Mutations in a minibinder designed against TsaE

The target was the tRNA threonylcarbamoyladenosine biosynthesis protein TsaE.

Target sequence: MNALLDLSLPNLKATRKLADTLAPLLHPGDVVTLEGCIGTGKTTFIRALLETLGCIEEVPSPTFNLLHTYELGSVTFWHFDLFRIERLSDVYELGVEDALENGICLIEWPKIMATILPTKRLELEFFYQEDCSRKVLLRCDGAWKQRLHKVGIHLNE

Starting binder sequence: MSEEEVERAYRKVLREAREGKTNSSKVSRRELRRLRPYLLEAMIEAFRELREERKRKGMSSREWRRRINQVSRFFGYLDRRAQ

Predicted complex (target, then binder):
């Protein structure tokens, strides 16, 4: 059974705090997936995460952005936005196999590649709330659960 | 604009991507508007060509990442210009 937790994100400060908390937990080989409707904060979270890790480059708008890389220290971050992708073969053409082997993948709209995602991943699903705030659902396996526990984030099973 | 002209514009875009352009193109705005339905396909093809070039030439990881970002910037520029 996957571990999961609901977190309220009432404002941008809360989204940034989550990014600040998660950033130091990431290791080469990790995959973070981000789901949720357009405008729910996926790219905002990614931007905050990369900024916490020292990124000074502009993180592009997701309007027409399939793949961008960021070199932060000795680690490469691969930002995929698969919203427009309709075929798994196209994901391979973007170089996803190399990305999964050589850095940290941040993948928006991961459904098209679900069959090739590593089981050891952190899943974030973003939702609107009635009051215009956001909520995020975290899902992961036991290895990620233990990492999150060490920084005070405790997921239920 | 004829199908032949669209095809020539498409090939020119791919050539410009191979050349490393990021913020300029000799393809006109009018041509790019006609190319809009094909820009996603062209971008995917540009990434495929880059991966094949890496295999053939043994491109360094740093150079490959730089080229990936050039392709992404170029197609972002083309998409904005086509609007």
């Amino acid at each position: 059974m996957n571990a999961l937790l609901d977190l309220s994100l009432p404002n941008l400060k809360a989204t940034r705090k989550l990014a600040d908390t998660l950033a130091p937990l990431l290791h080469p080989g990790d995959v973070v997936t981000l789901e949720g409707c357009i405008g729910t904060g996926k790219t905002t979270f990614i931007r905050a995460l990369l900024e916490t890790l020292g990124c000074i480059e502009e993180v592009p708008s997701p309007t027409f952005n399939l793949l961008h890389t960021y070199e932060l220290g000795s680690v490469t971050f691969w930002h995929f936005d698969l919203f427009r992708i309709e075929r798994l073969s196209d994901v391979y053409e973007l170089g996803v196999e190399d990305a999964l082997e050589n850095g940290i993948c941040l993948i928006e709209w991961p459904k098209i590649m679900a069959t090739i995602l590593p089981t050891k991943r952190l899943e974030l699903e973003f939702f609107y709330q009635e009051d215009c705030s956001r909520k995020v659902l975290l899902r992961c396996d036991g290895a990620w659960k233990q990492r999150l526990h060490k920084v005070g984030i405790h997921l239920n099973e | 604009m004829s199908e032949e002209e669209v095809e020539r514009a498409y090939r020119k875009v791919l050539r410009e991507a191979r050349e490393g352009k990021t913020n300029s193109s000799k393809v006109s705005r009018r041509e790019l508007r006609r190319l809009r339905p094909y820009l996603l396909e062209a971008m995917i093809e540009a990434f495929r060509e880059l991966r094949e070039e890496r295999k053939r030439k043994g491109m360094s990881s740093r150079e490959w990442r730089r080229r990936i970002n050039q392709v992404s910037r170029f197609f972002g520029y083309l998409d904005r210009r086509a609007q």

Every structure and binding outcome described here was predicted by computation rather than measured.

1. The binder mutation L40→F, in helix 2, left predicted binding about the same. Leucine had rested against target residues F64, L66 and R84, and the larger ring also reached target I85, while binder R51 gained a salt bridge to target E97. The added contacts brought no clear benefit, and the starting design was retained.

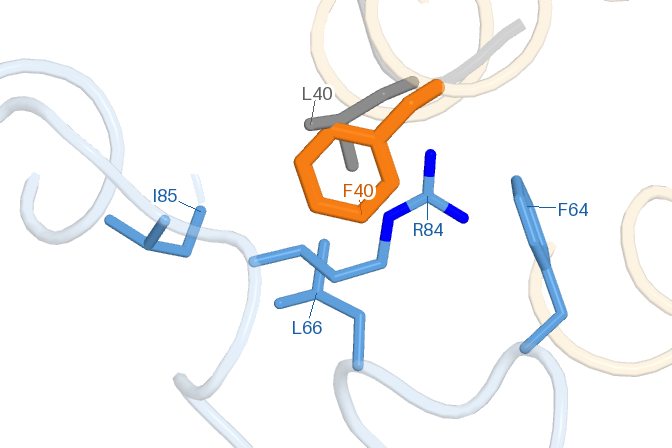
Binder L40→F with target F64, L66, R84 and I85, showing the old side chain in gray, the new in orange and the target residues in blue. Throughout, dashed lines are the polar contacts of just the one model drawn; the description keeps to bonds found in a majority of the models.

2. Combining L40→P with R65→Q in helix 3 gave a poorer predicted binder. Proline touched only target F64. Q65 hydrogen-bonded to target T76 but lacked arginine's salt bridge to target E71. Either the lost charge or proline's tendency to disrupt helices may have outweighed new polar contacts elsewhere.

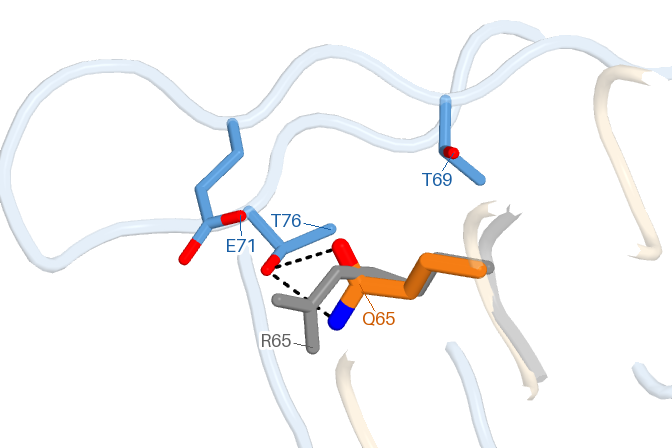
Binder R65→Q with target T69, E71 and T76.

3. For N69→Q, in helix 3, the predicted effect was strongly negative. Asparagine had lain against target H68 and T69, hydrogen-bonding to both the backbone and side chain of T69. The mutant could not be placed reliably on the target. Glutamine carries the same amide one carbon farther out, which suggested that these bonds required a precise reach.

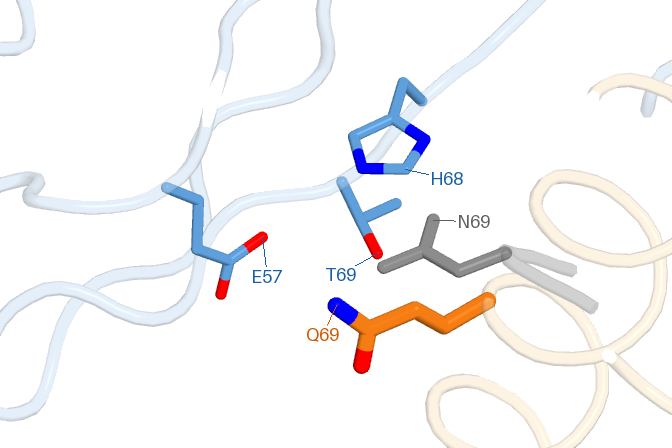
Binder N69→Q with target E57, H68 and T69.

4. The mutant carrying L40→V and S72→E was inferior by the score. Valine kept target F64 and R84 but lost L66. In helix 3, serine's hydrogen bond to the backbone of target L67 gave way to a glutamate contact with target N65. Losing that bond was a plausible cost, although the two mutations were not separated.

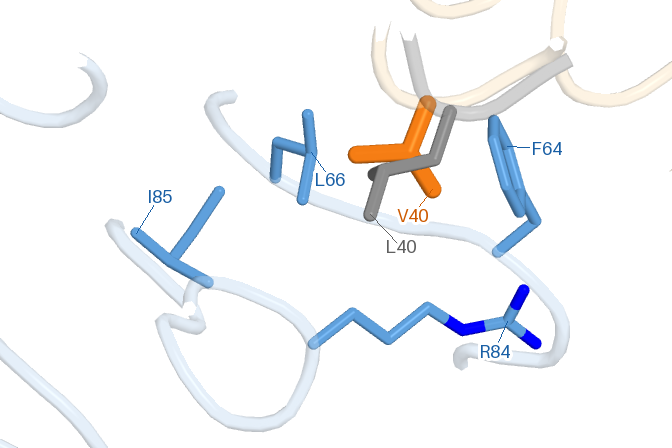
Binder L40→V with target F64, L66, R84 and I85.

5. Together, L40→N and I68→T made a much poorer predicted binder, with no dependable model of the complex. I68, in helix 3, had sat against target L67 and W78. Both mutations replaced hydrophobic side chains with polar ones, which probably suited the nonpolar target surface less well, but neither could be blamed individually.

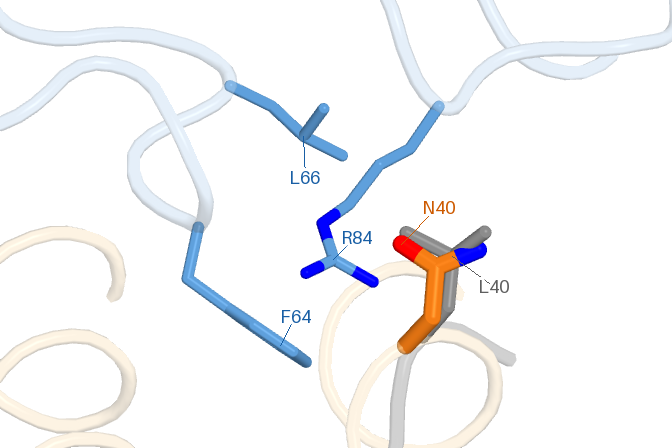
Binder L40→N with target F64, L66 and R84.

6. The predicted effect of L40→S with M43→L, both in helix 2, was negative. Serine only grazed target F64 and R84, whereas L43 preserved methionine's contacts with target F64 and L66. Serine may have been too small, or branched leucine may have fitted less well than flexible methionine.

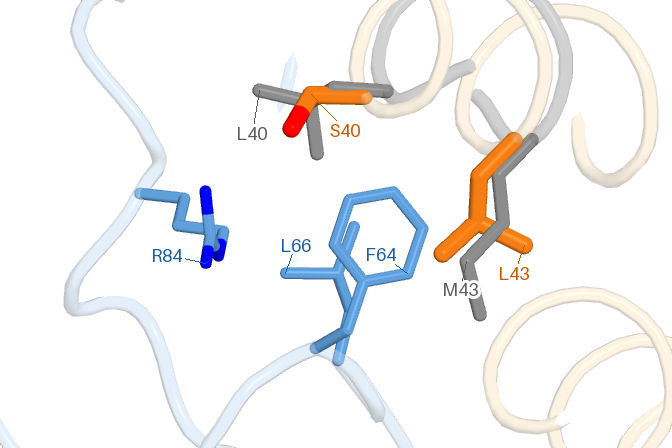
Binder L40→S and M43→L with target F64, L66 and R84.

7. On its own, L40→T produced a better predicted binder, which became the best design so far. Threonine kept target F64 but gave up L66 and R84, and binder F47 lost contact with target L67. These losses did not explain the gain, though they indicated that position 40 did not require a large hydrophobic residue.

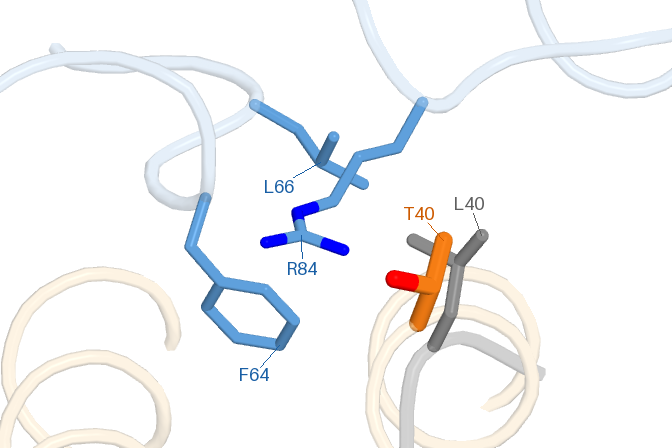
Binder L40→T with target F64, L66 and R84.

8. With M43→Q and S72→I added to the T40 design, the mutant was far inferior by the score. Its placement on the target was uncertain. Glutamine put a polar amide where methionine had met target F64 and L66, and isoleucine lacked the hydroxyl that had bonded to the backbone of target L67. Either change could have been responsible.

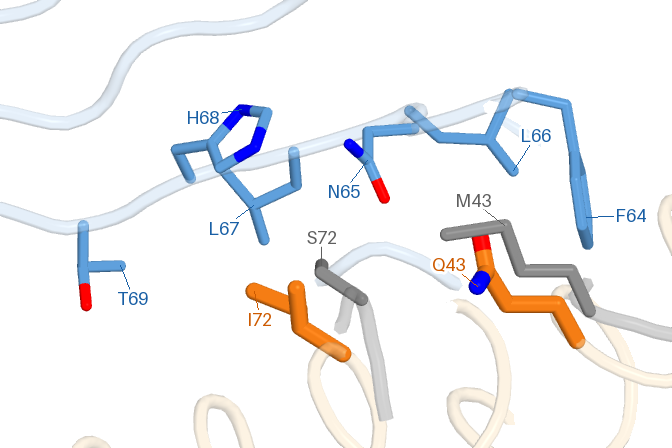
Binder S72→I and M43→Q with target residues F64 through T69.

9. Pairing L39→A, in helix 2, with S72→F had a large negative predicted effect. Alanine still touched target F64. F72 met target N65, L67 and H68 but lacked serine's backbone hydrogen bond. Although binder I44 gained target L94, binder W64 lost target W78 and D98, and binder N69 no longer nestled against target T69, suggesting that the bulky ring displaced helix 3.

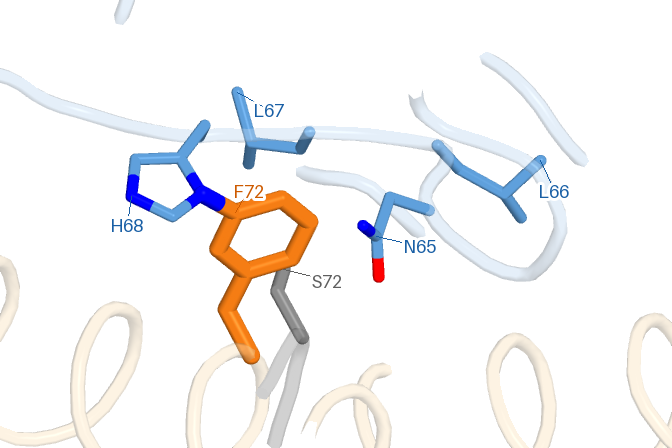
Binder S72→F with target N65, L66, L67 and H68.

10. The helix 2 mutations I44→P and R48→N yielded a far poorer predicted binder, for which no trustworthy arrangement emerged. I44 had contacted target I85, D90 and E93, and R48 had also leaned on E93. Proline may have distorted the helix, although the shorter side chain at position 48 could have contributed.

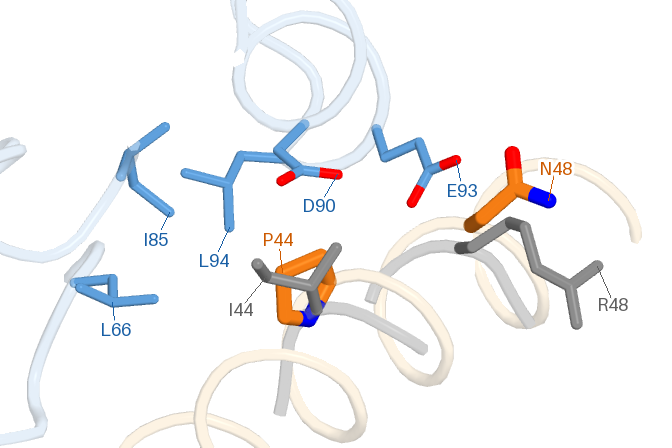
Binder I44→P and R48→N with target L66, I85, D90, E93 and L94.

11. Introducing T40→F and S72→I left the mutant markedly inferior by the score, and the complex could not be modelled with confidence. Phenylalanine had been tolerated at position 40 in mutant 1, so suspicion fell mainly on removing the S72 hydroxyl. Giving up threonine's advantage probably added to the cost.

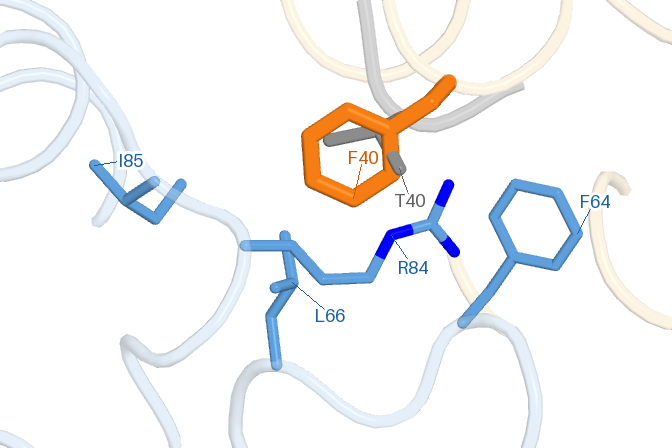
Binder T40→F with target F64, L66, R84 and I85.

12. For W64→Y and D79→Y, both in helix 3, the predicted effect was positive, and they joined T40 in the best design so far. Tryptophan had rested on target W78 and D98, whereas Y64 merely brushed these, L94 and G95. Y79 kept aspartate's contact with target F64, plausibly offering that ring a more suitable partner than a carboxylate. Binder F47 regained target L67, while binder L39 and M43 lost target F64. Neither tyrosine could be credited alone.

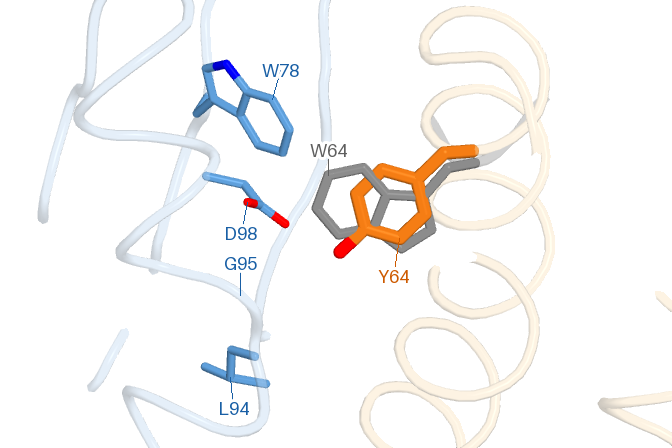
Binder W64→Y with target W78, L94, G95 and D98.

13. The mutant with R51→S, in helix 2, was a much poorer predicted binder. In the best design so far, arginine formed a salt bridge with target E93, whereas serine made no persistent target contact. New hydrogen bonds from binder S72 and R73 to target H68 apparently could not replace that charge pair.

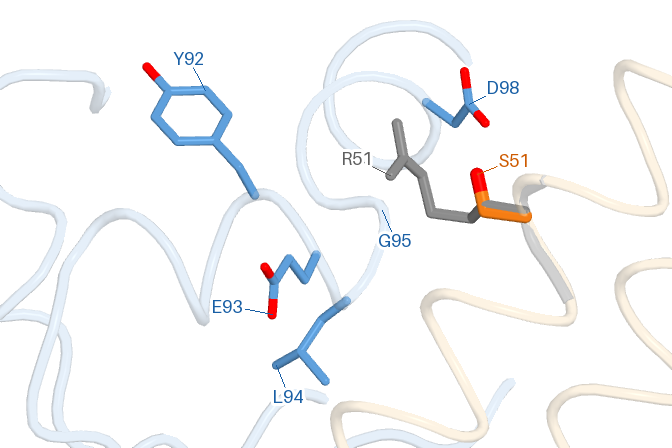
Binder R51→S with target Y92, E93, L94, G95 and D98.

14. R48→M combined with R51→Q proved far inferior by the score. M48 stayed against target E93 and added a hydrogen bond between their backbones. Q51 bonded to the backbone of target Y92 and E93, but the salt bridge was gone. As in mutant 13, neutral hydrogen bonds seemed a poor substitute for positive charge.

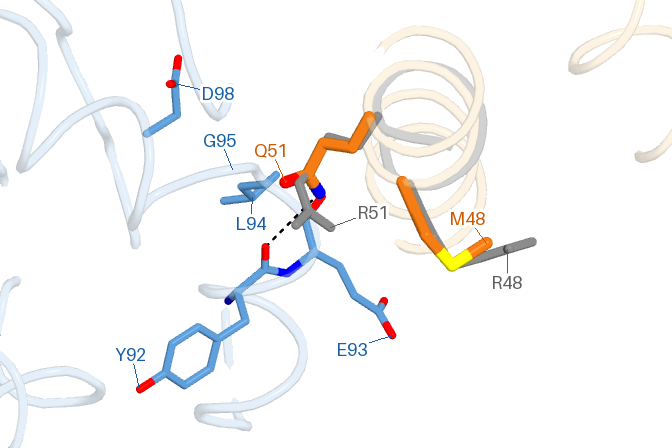
Binder R51→Q and R48→M with target Y92, E93, L94, G95 and D98.

15. The single mutation R48→Y had a strongly negative predicted effect. Tyrosine still touched target E93, but binder R51 lost its salt bridge to that residue and lay against target G95 instead. Binder S72 gained a hydrogen bond to target H68, as in the previous two mutants. The shared pattern suggested that changing a neighbour could disrupt the same charge pair.

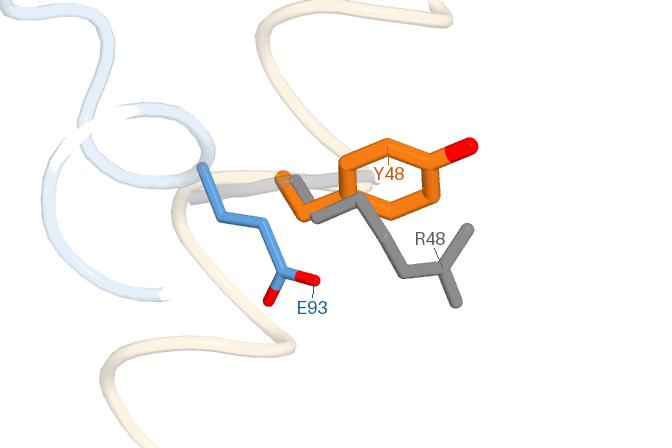
Binder R48→Y with target E93.

16. With Y10→R and A17→V, both in helix 1, the mutant was superior by the score, and both were kept. Neither position contacted the target consistently, before or after, so the contacts offered no explanation. An effect on the binder's own fold or overall charge was possible.

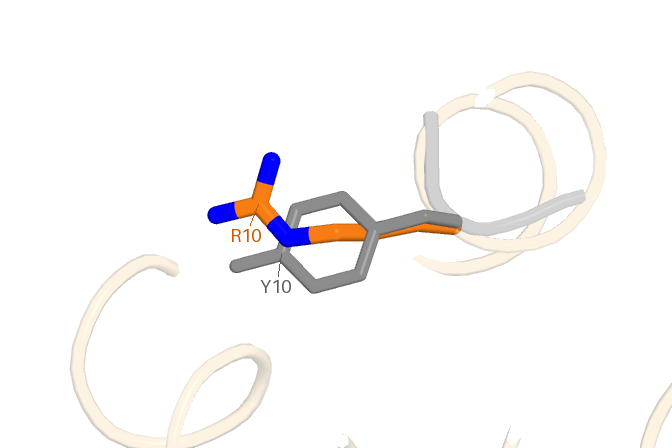
Binder Y10→R, with no target residue near enough to be drawn.

Mutant 16 was the best design overall, carrying Y10→R, A17→V, L40→T, W64→Y and D79→Y. It was a far better predicted binder than the starting design, and its interface was modelled with confidence.

Final binder sequence: MSEEEVERARRKVLREVREGKTNSSKVSRRELRRLRPYLTEAMIEAFRELREERKRKGMSSREYRRRINQVSRFFGYLYRRAQ

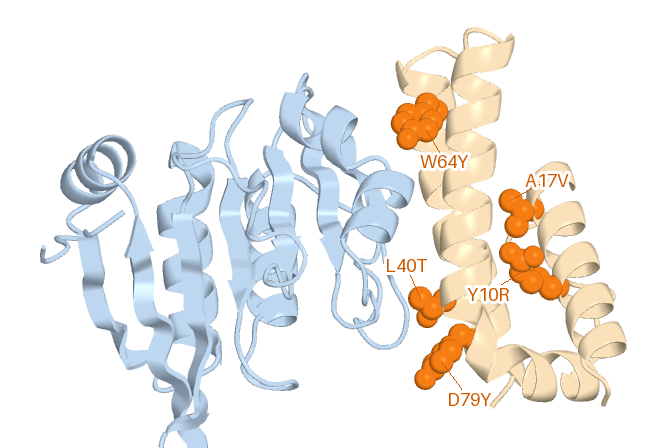
The whole final complex, with the target in pale blue, the binder in pale orange and the side chains that differ from the start as orange spheres.

The predictions favored a binder that covered the target's hydrophobic residues with largely nonpolar side chains. In the final model, binder L39, T40, M43, F75 and Y79 surrounded target F64, with Y79 also hydrogen-bonding to target R84. Binder I44 met target I85, binder F47 met target L67 and L94, and binder I68 met target L67 and W78. Greater bulk was not always preferred: threonine did best at position 40, and the tyrosines at 64 and 79 were supported only as a pair.

Around this surface, the predictions favored long, positive side chains facing the target's acidic residues, with binder R51, R54 and R65 paired to target E93, D98 and E71, respectively, and arginine retained at position 48. Along the target strand from L67 to T69, they favored short hydrogen-bonding side chains, namely binder N69 and S72. The changes most clearly disfavored were lengthening N69 and disturbing the salt bridge made by R51. On the weaker evidence of double mutants, the predictions also argued against larger residues at position 72, polar residues at 43 or 68, loss of charge at 65, and proline at 40 or 44.